# A minibinder against a RadC homolog, mutation by mutation

The starting design was an 88-residue minibinder that rested its first helix on the strands of its target, a DNA repair protein RadC homolog from Enterobacterales. All structures and binding outcomes described here were predicted by computation, and none was measured.

Target sequence: MAHQEREVFIVMYLDNQHCLLGCETLFTGTLSHTEVHPREVVKLALKHNAAAVILAHNHPSGTREISQQDKHITQRIVKALALVEVRVLDHLVVGNEVVSFAEQGLL

Starting binder: MRRRIRLDRDGAIFLFRLALAAEGEFTIELSERDKRLYRRFARRHGVDPDDVEELFRPDADPETRARFRVRAARLLARIRRAAARRRR

A model of the two together, with the target as the first chain:
């Protein structure tokens, strides 16, 4: 039986036609909460000349429930990217199954 | 003219699971439906489908799991290079 030890957070950078421009893996540390910095997401969006992004991360416990911390960081990223005209298309929480922020009405 | 990697929901999930495997995190056994989707994504982007099947074997021993991590990292690097070339 496998158990994940780390949260992994990635950002997929896309053009206007939703074609992949880059995929950046952000390490989210250890046993503590993940800190993803919106300025790094923005910096990489500008590097890739992105029009849109998809966010994704796992929970080490395997749970697919969207936490308040997930909502908070997502809102911060959405606001930061909006200033540079980059859309957040979705945030996927990947456990045994996948939960979509967009399908839950949270984007 | 090169084919662009158009990313739908299934493709994004595949790419994330690939990134997770490249970090050495465990992979659960995939359903036959998920295997078919991942093989289709792999073919669409010039990836050998047999490599995809080996990446997502959760019952592997430690040495085989280490090989899966290396293969996942190599596949991810190929996808990143293909994406980078299209930015030009």

Near the binder's N-terminus, I5 and L7 formed backbone hydrogen bonds with target L20 and H18. Helix 1 presented A12, I13, L15, F16, A19 and L20 to a largely nonpolar surface that included target V8, I10, M12, I54 and V94. Salt bridges joined binder R9 to target E103, and binder E23 and E25 to target R6. From helix 4, binder R80, A83 and R87 reached target C23, L20, L21 and H48.

Each candidate was made from the best design so far, called the template, and compared with it.

## R4P and L7F

Given R4P and L7F, the candidate was expected to fall far short of the template in binding. Both mutations lay in the binder's N-terminal loop. Proline kept the arginine's contact with target C19. F7 retained the backbone bond to target H18, but lay against target L20 instead of M12 and L14, while binder I5 stopped packing on that same L20. The ring may have fitted the leucine's site poorly, or proline may have strained the loop; the pair did not separate these possibilities.

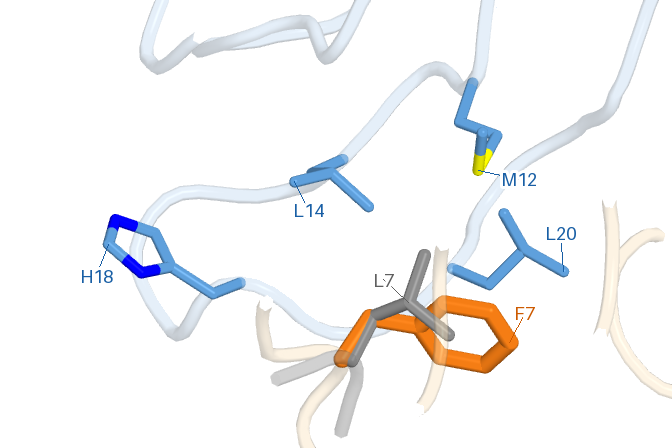
L7F with target M12, L14, H18 and L20, showing the old side chain in gray, the new one in orange and the target's residues in blue. Each close-up shows one of several predicted models, with close polar atoms joined by dashes; only those that persist from model to model count as bonds in the text.

## A12V

A12V appeared to impair predicted binding. In helix 1, valine kept the alanine's contacts with target M12 and I54 and added L92, but binder L15 lost target C23. A branched side chain, less suited to a helix than alanine, may have nudged helix 1 out of its close fit.

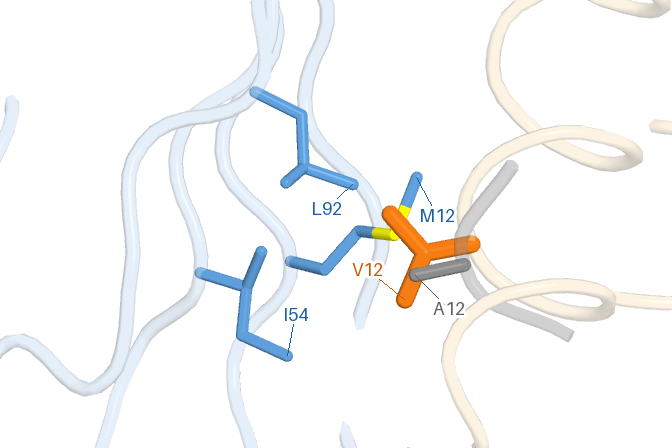
A12V with target M12, I54 and L92.

## R87W

R87W seemed not to matter for predicted binding. At the end of helix 4, the arginine had lain against target L21 and H48 and formed a hydrogen bond with the histidine. Tryptophan found no lasting partner, while binder R17 gained contact with target V94. The arginine's interactions were apparently dispensable.

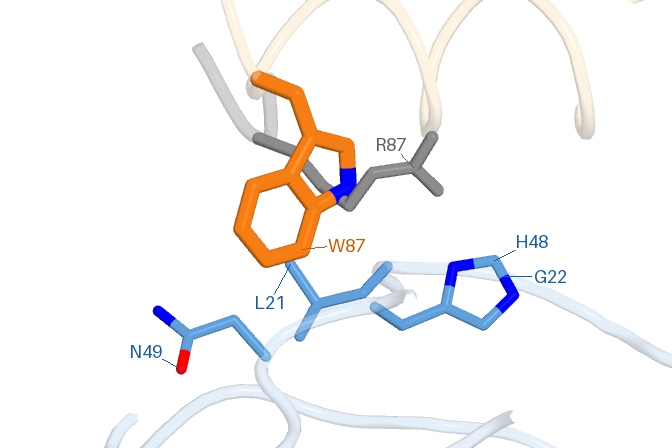
R87W with target L21, G22, H48 and N49.

## L20M

When introduced into helix 1 of the binder, L20M had no clear effect on predicted binding. Methionine preserved the leucine's contact with target V8 and extended to E5 and N58. Either nonpolar side chain seemed adequate here, and the longer reach brought no evident benefit.

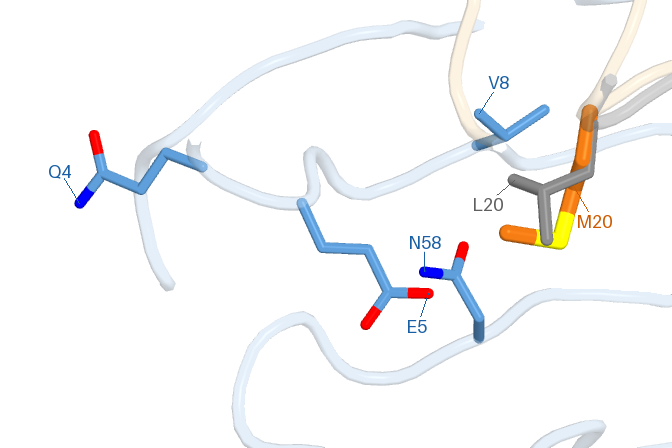
Binder L20M with target Q4, E5, V8 and N58.

## R4M and A83Y

R4M and A83Y yielded a candidate predicted to grip the target far less firmly than the template. M4 still touched target C19. In helix 4, the alanine had fitted against target L20 and L21, whereas tyrosine met only L20, and binder I5 lost its packing there. Crowding by the large ring was a plausible cause, although the loss of the charge at position 4 could also have contributed.

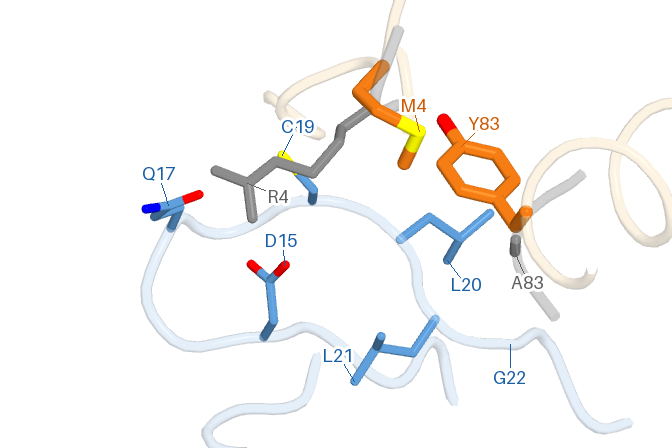
A83Y and R4M with target D15, Q17, C19, L20, L21 and G22.

## R80F

With R80F, the candidate was expected to bind less well than the template. This helix 4 arginine had donated a hydrogen bond to the backbone of target C23. Phenylalanine, which cannot do so, rested on target L20 and C23. Meanwhile, binder L15, A19 and E23 lost their packing on target C23, I10 and V8, respectively, suggesting that the ring had disturbed the seating of helix 1.

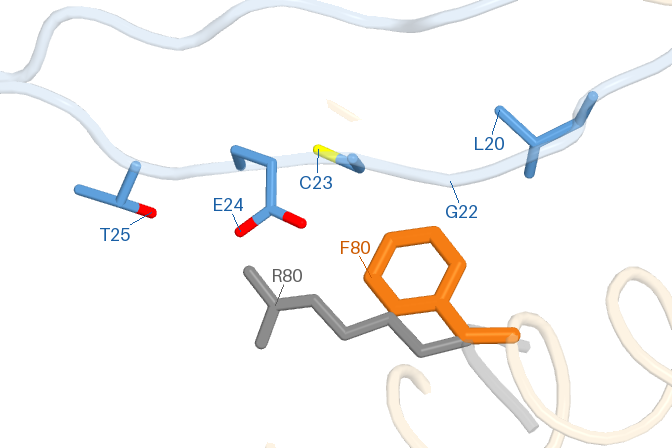
R80F with target L20, G22, C23, E24 and T25.

## F68L

F68L appeared to improve predicted binding, and this candidate became the template. Neither side chain at this helix 4 position made sustained contact with the target. Elsewhere, binder R6 and R17 gained hydrogen bonds to the backbone of target Q17 and G95, and binder L20 reached target N58, while binder R87 left target L21. The effect was presumably indirect, perhaps through the binder's own packing.

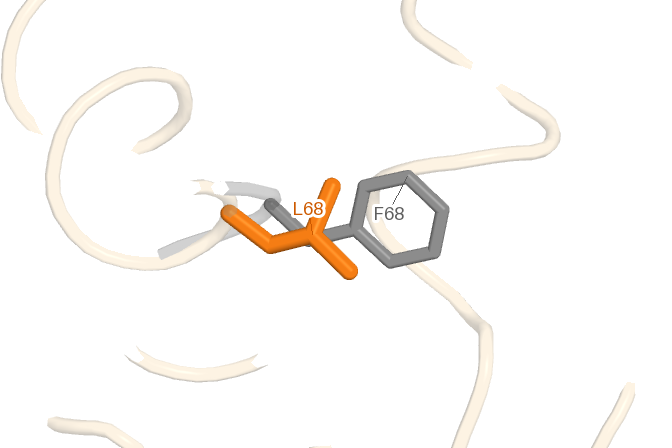
F68L, with no target residue close enough to be drawn.

## R87V

R87V seemed to make little difference to predicted binding. Valine gave up the arginine's packing and hydrogen bond with target H48, and binder R17 lost its bond to target G95. As with tryptophan, the result suggested that little depended on this end of helix 4.

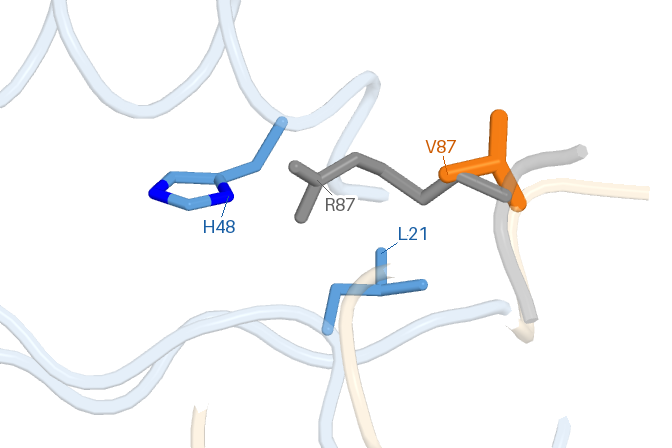
R87V with target L21 and H48.

## R86T

Introducing R86T left predicted binding about the same. In helix 4, a salt bridge to target D15 gave way to threonine packing on target L21. Binder R4 gained a hydrogen bond to target Q17, and binder R6 moved off target C19. The bridge may have been worth little, as is common near solvent, or the new contacts may have compensated.

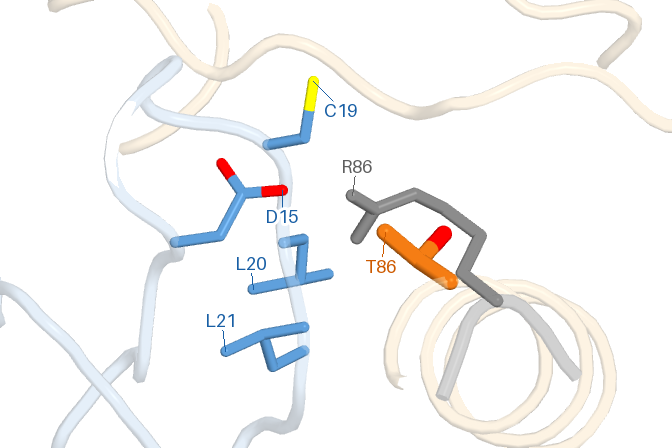
R86T with target D15, C19, L20 and L21.

## P58G

P58G gave a candidate predicted to hold the target about as firmly as the template. The proline, in a binder loop, had no persistent target contact, and glycine only grazed target M1 and A2. Any added flexibility apparently mattered little this far from the main interface.

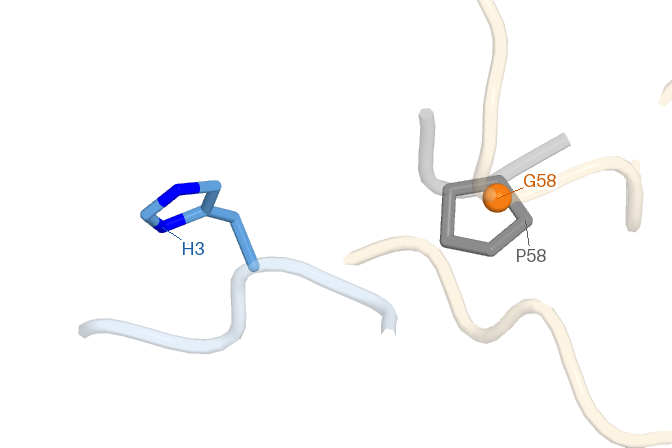
P58G with target H3.

## F16H

Given F16H, the candidate was expected to roughly equal the template in binding. The phenylalanine had sat at the center of helix 1's footprint, among target V8, I10, A56, H57, N58 and V94. Histidine kept most of this packing, but met V8 through a hydrogen bond to its backbone. Nearby contacts shifted, with binder R9 bonding to the backbone of target V98 and binder L15 losing target C23. A flat polar ring could apparently stand in for the nonpolar one, perhaps because it found a hydrogen-bond partner.

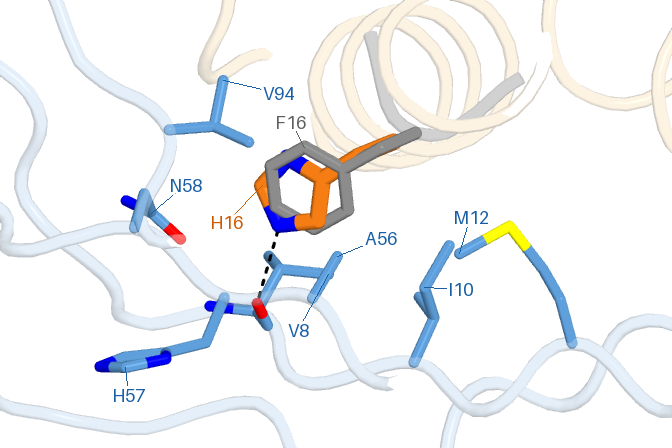
F16H with target V8, I10, M12, A56, H57, N58 and V94.

## L15F

L15F appeared to impair predicted binding severely. From helix 1, the leucine had spanned target M12, L20 and C23; phenylalanine retained only L20. Binder F16 also lost target V8, and binder A83 lost target L20. The rigid ring probably could not follow the contour that leucine had filled, and so displaced its neighbors in both helices.

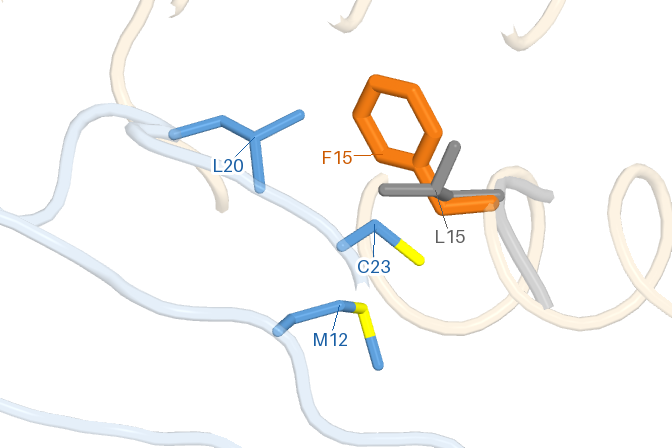
L15F with target M12, L20 and C23.

## I28L and A83N

Together, I28L and A83N seemed to hurt predicted binding. In the loop after helix 1, leucine lost the isoleucine's contact with target N96. In helix 4, asparagine stayed against target L20 and formed a hydrogen bond with its backbone, but lost L21. A larger, polar side chain may have suited these leucines less well than alanine did, though neither mutation was tested alone.

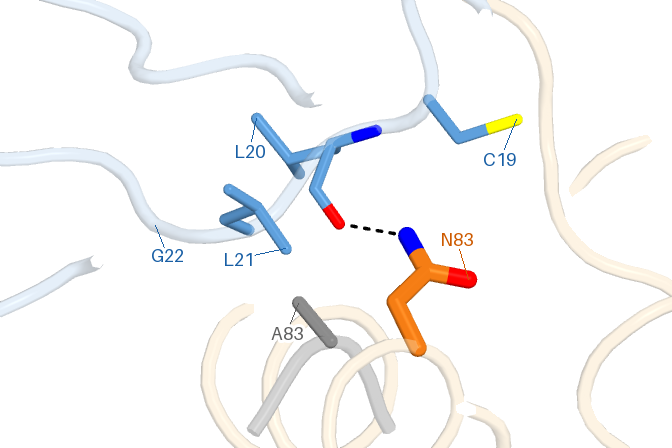
A83N with target C19, L20, L21 and G22.

## A19S

Placed in helix 1, A19S had no appreciable effect on predicted binding. Serine rested on target I10 just as alanine had. The site evidently tolerated a hydroxyl group on a side chain that remained small.

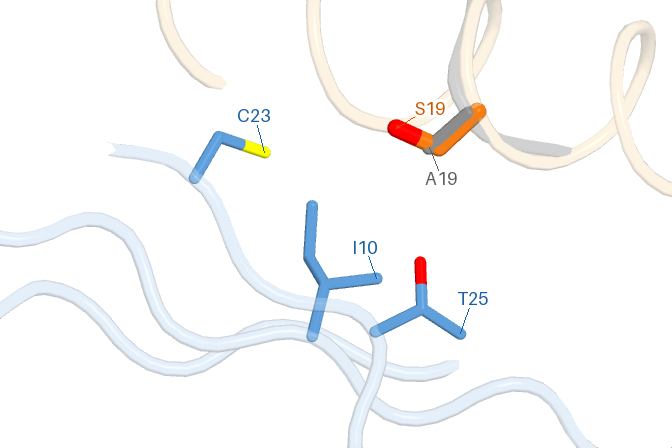
A19S with target I10, C23 and T25.

## D59Q

D59Q produced a candidate whose modelled grip matched the template's. The loop aspartate had only brushed target A2, and glutamine made no regular contact. Binder R4 and R87 gained target Q17 and L21, while binder R17 lost target G95. The negative charge seemed unimportant at this outlying position.

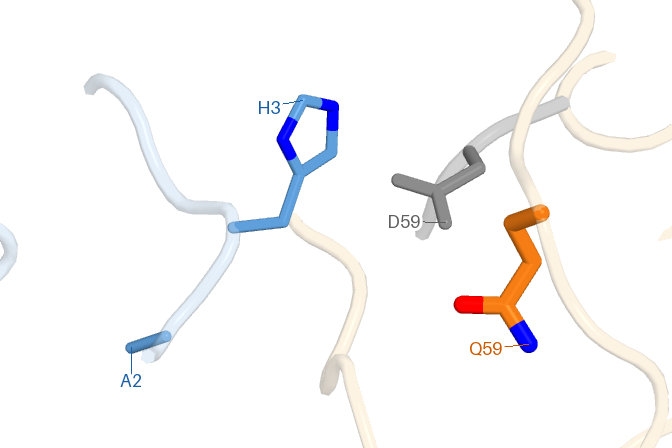
D59Q with target A2 and H3.

## I28F and R71E

With I28F and R71E, the candidate was expected to bind about as well as the template. F28 gave up the isoleucine's packing on target N96 and merely skimmed target Q4 and G95. Position 71, in helix 4, stayed clear of the target with either charge. The ring had apparently found no snug site, although opposing effects of the two mutations could not be excluded.

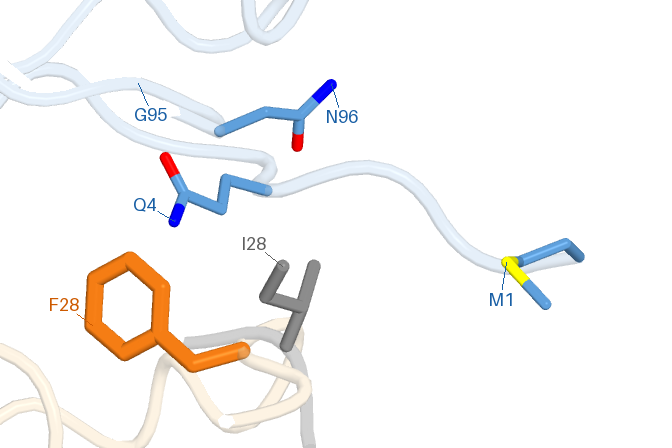
I28F with target M1, Q4, G95 and N96.

## F26P and I28F

F26P and I28F together appeared to improve predicted binding, and both were carried forward. In the loop after helix 1, F26 had formed a backbone hydrogen bond with target Q4; proline instead lay against target E5. F28 left the isoleucine's site at target N96 and this time settled on G62, V94 and G95. Binder R17 and E25 lost hydrogen bonds to the backbone of target G95 and E5.

Because I28F had brought no gain alongside R71E, proline may have shaped the loop so that the ring could lie against the glycines, whose lack of side chains leaves room for close packing. F26P was not tested alone, so the credit belonged to the pair.

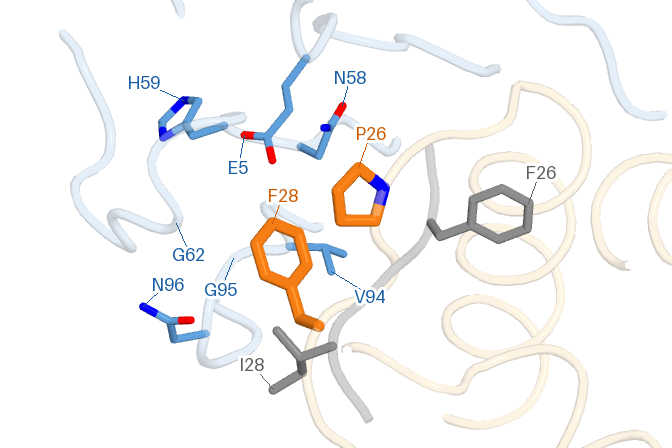
I28F and F26P with target E5, N58, H59, G62, V94, G95 and N96.

## The final design

The best design carried F26P, I28F and F68L. It was predicted to bind far better than the starting design, and its interface was modelled with confidence.

Final binder: MRRRIRLDRDGAIFLFRLALAAEGEPTFELSERDKRLYRRFARRHGVDPDDVEELFRPDADPETRARLRVRAARLLARIRRAAARRRR

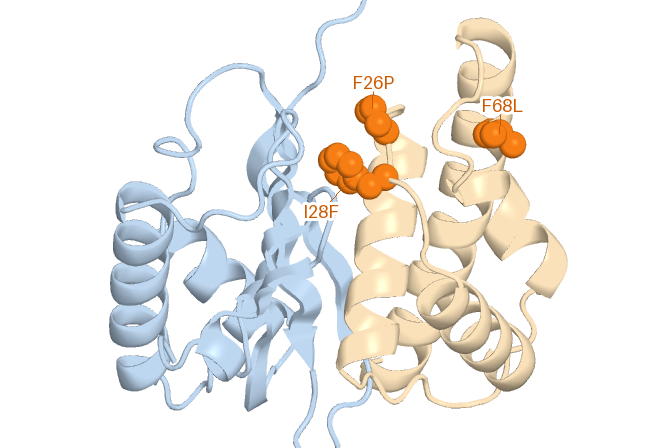
The whole final complex, with the target in pale blue, the binder in pale orange and the side chains that differ from the start as orange spheres.

## What this target wants from a binder

The predictions favored a closely fitted helix on the target's nonpolar strands. This meant alanine at binder position 12 against target M12 and I54, leucine at 15 across target M12, L20 and C23, and a flat ring, phenylalanine or histidine, at 16 near target I10, A56 and V94. Alanine or serine served at 19, and leucine or methionine at 20.

Around this core, the best model kept the backbone pairing of binder I5 and L7, the bond from binder R80 to target C23, and a small A83 against target L20 and L21. Its salt bridges to target R6 and E103 persisted, but were never tested by mutation. The predicted gains came from proline at 26 combined with phenylalanine at 28, and from leucine at 68, away from the interface.

The predictions argued against extra bulk at binder positions 12 and 15 and against phenylalanine at 80. Larger residues at 7 and 83 were also suspect, though tried only in pairs. The mutations at 58, 59, 86 and 87 mattered little. Overall, the predictions favored preserving the fit of helix 1, since a new contact was no help when neighboring residues lost theirs.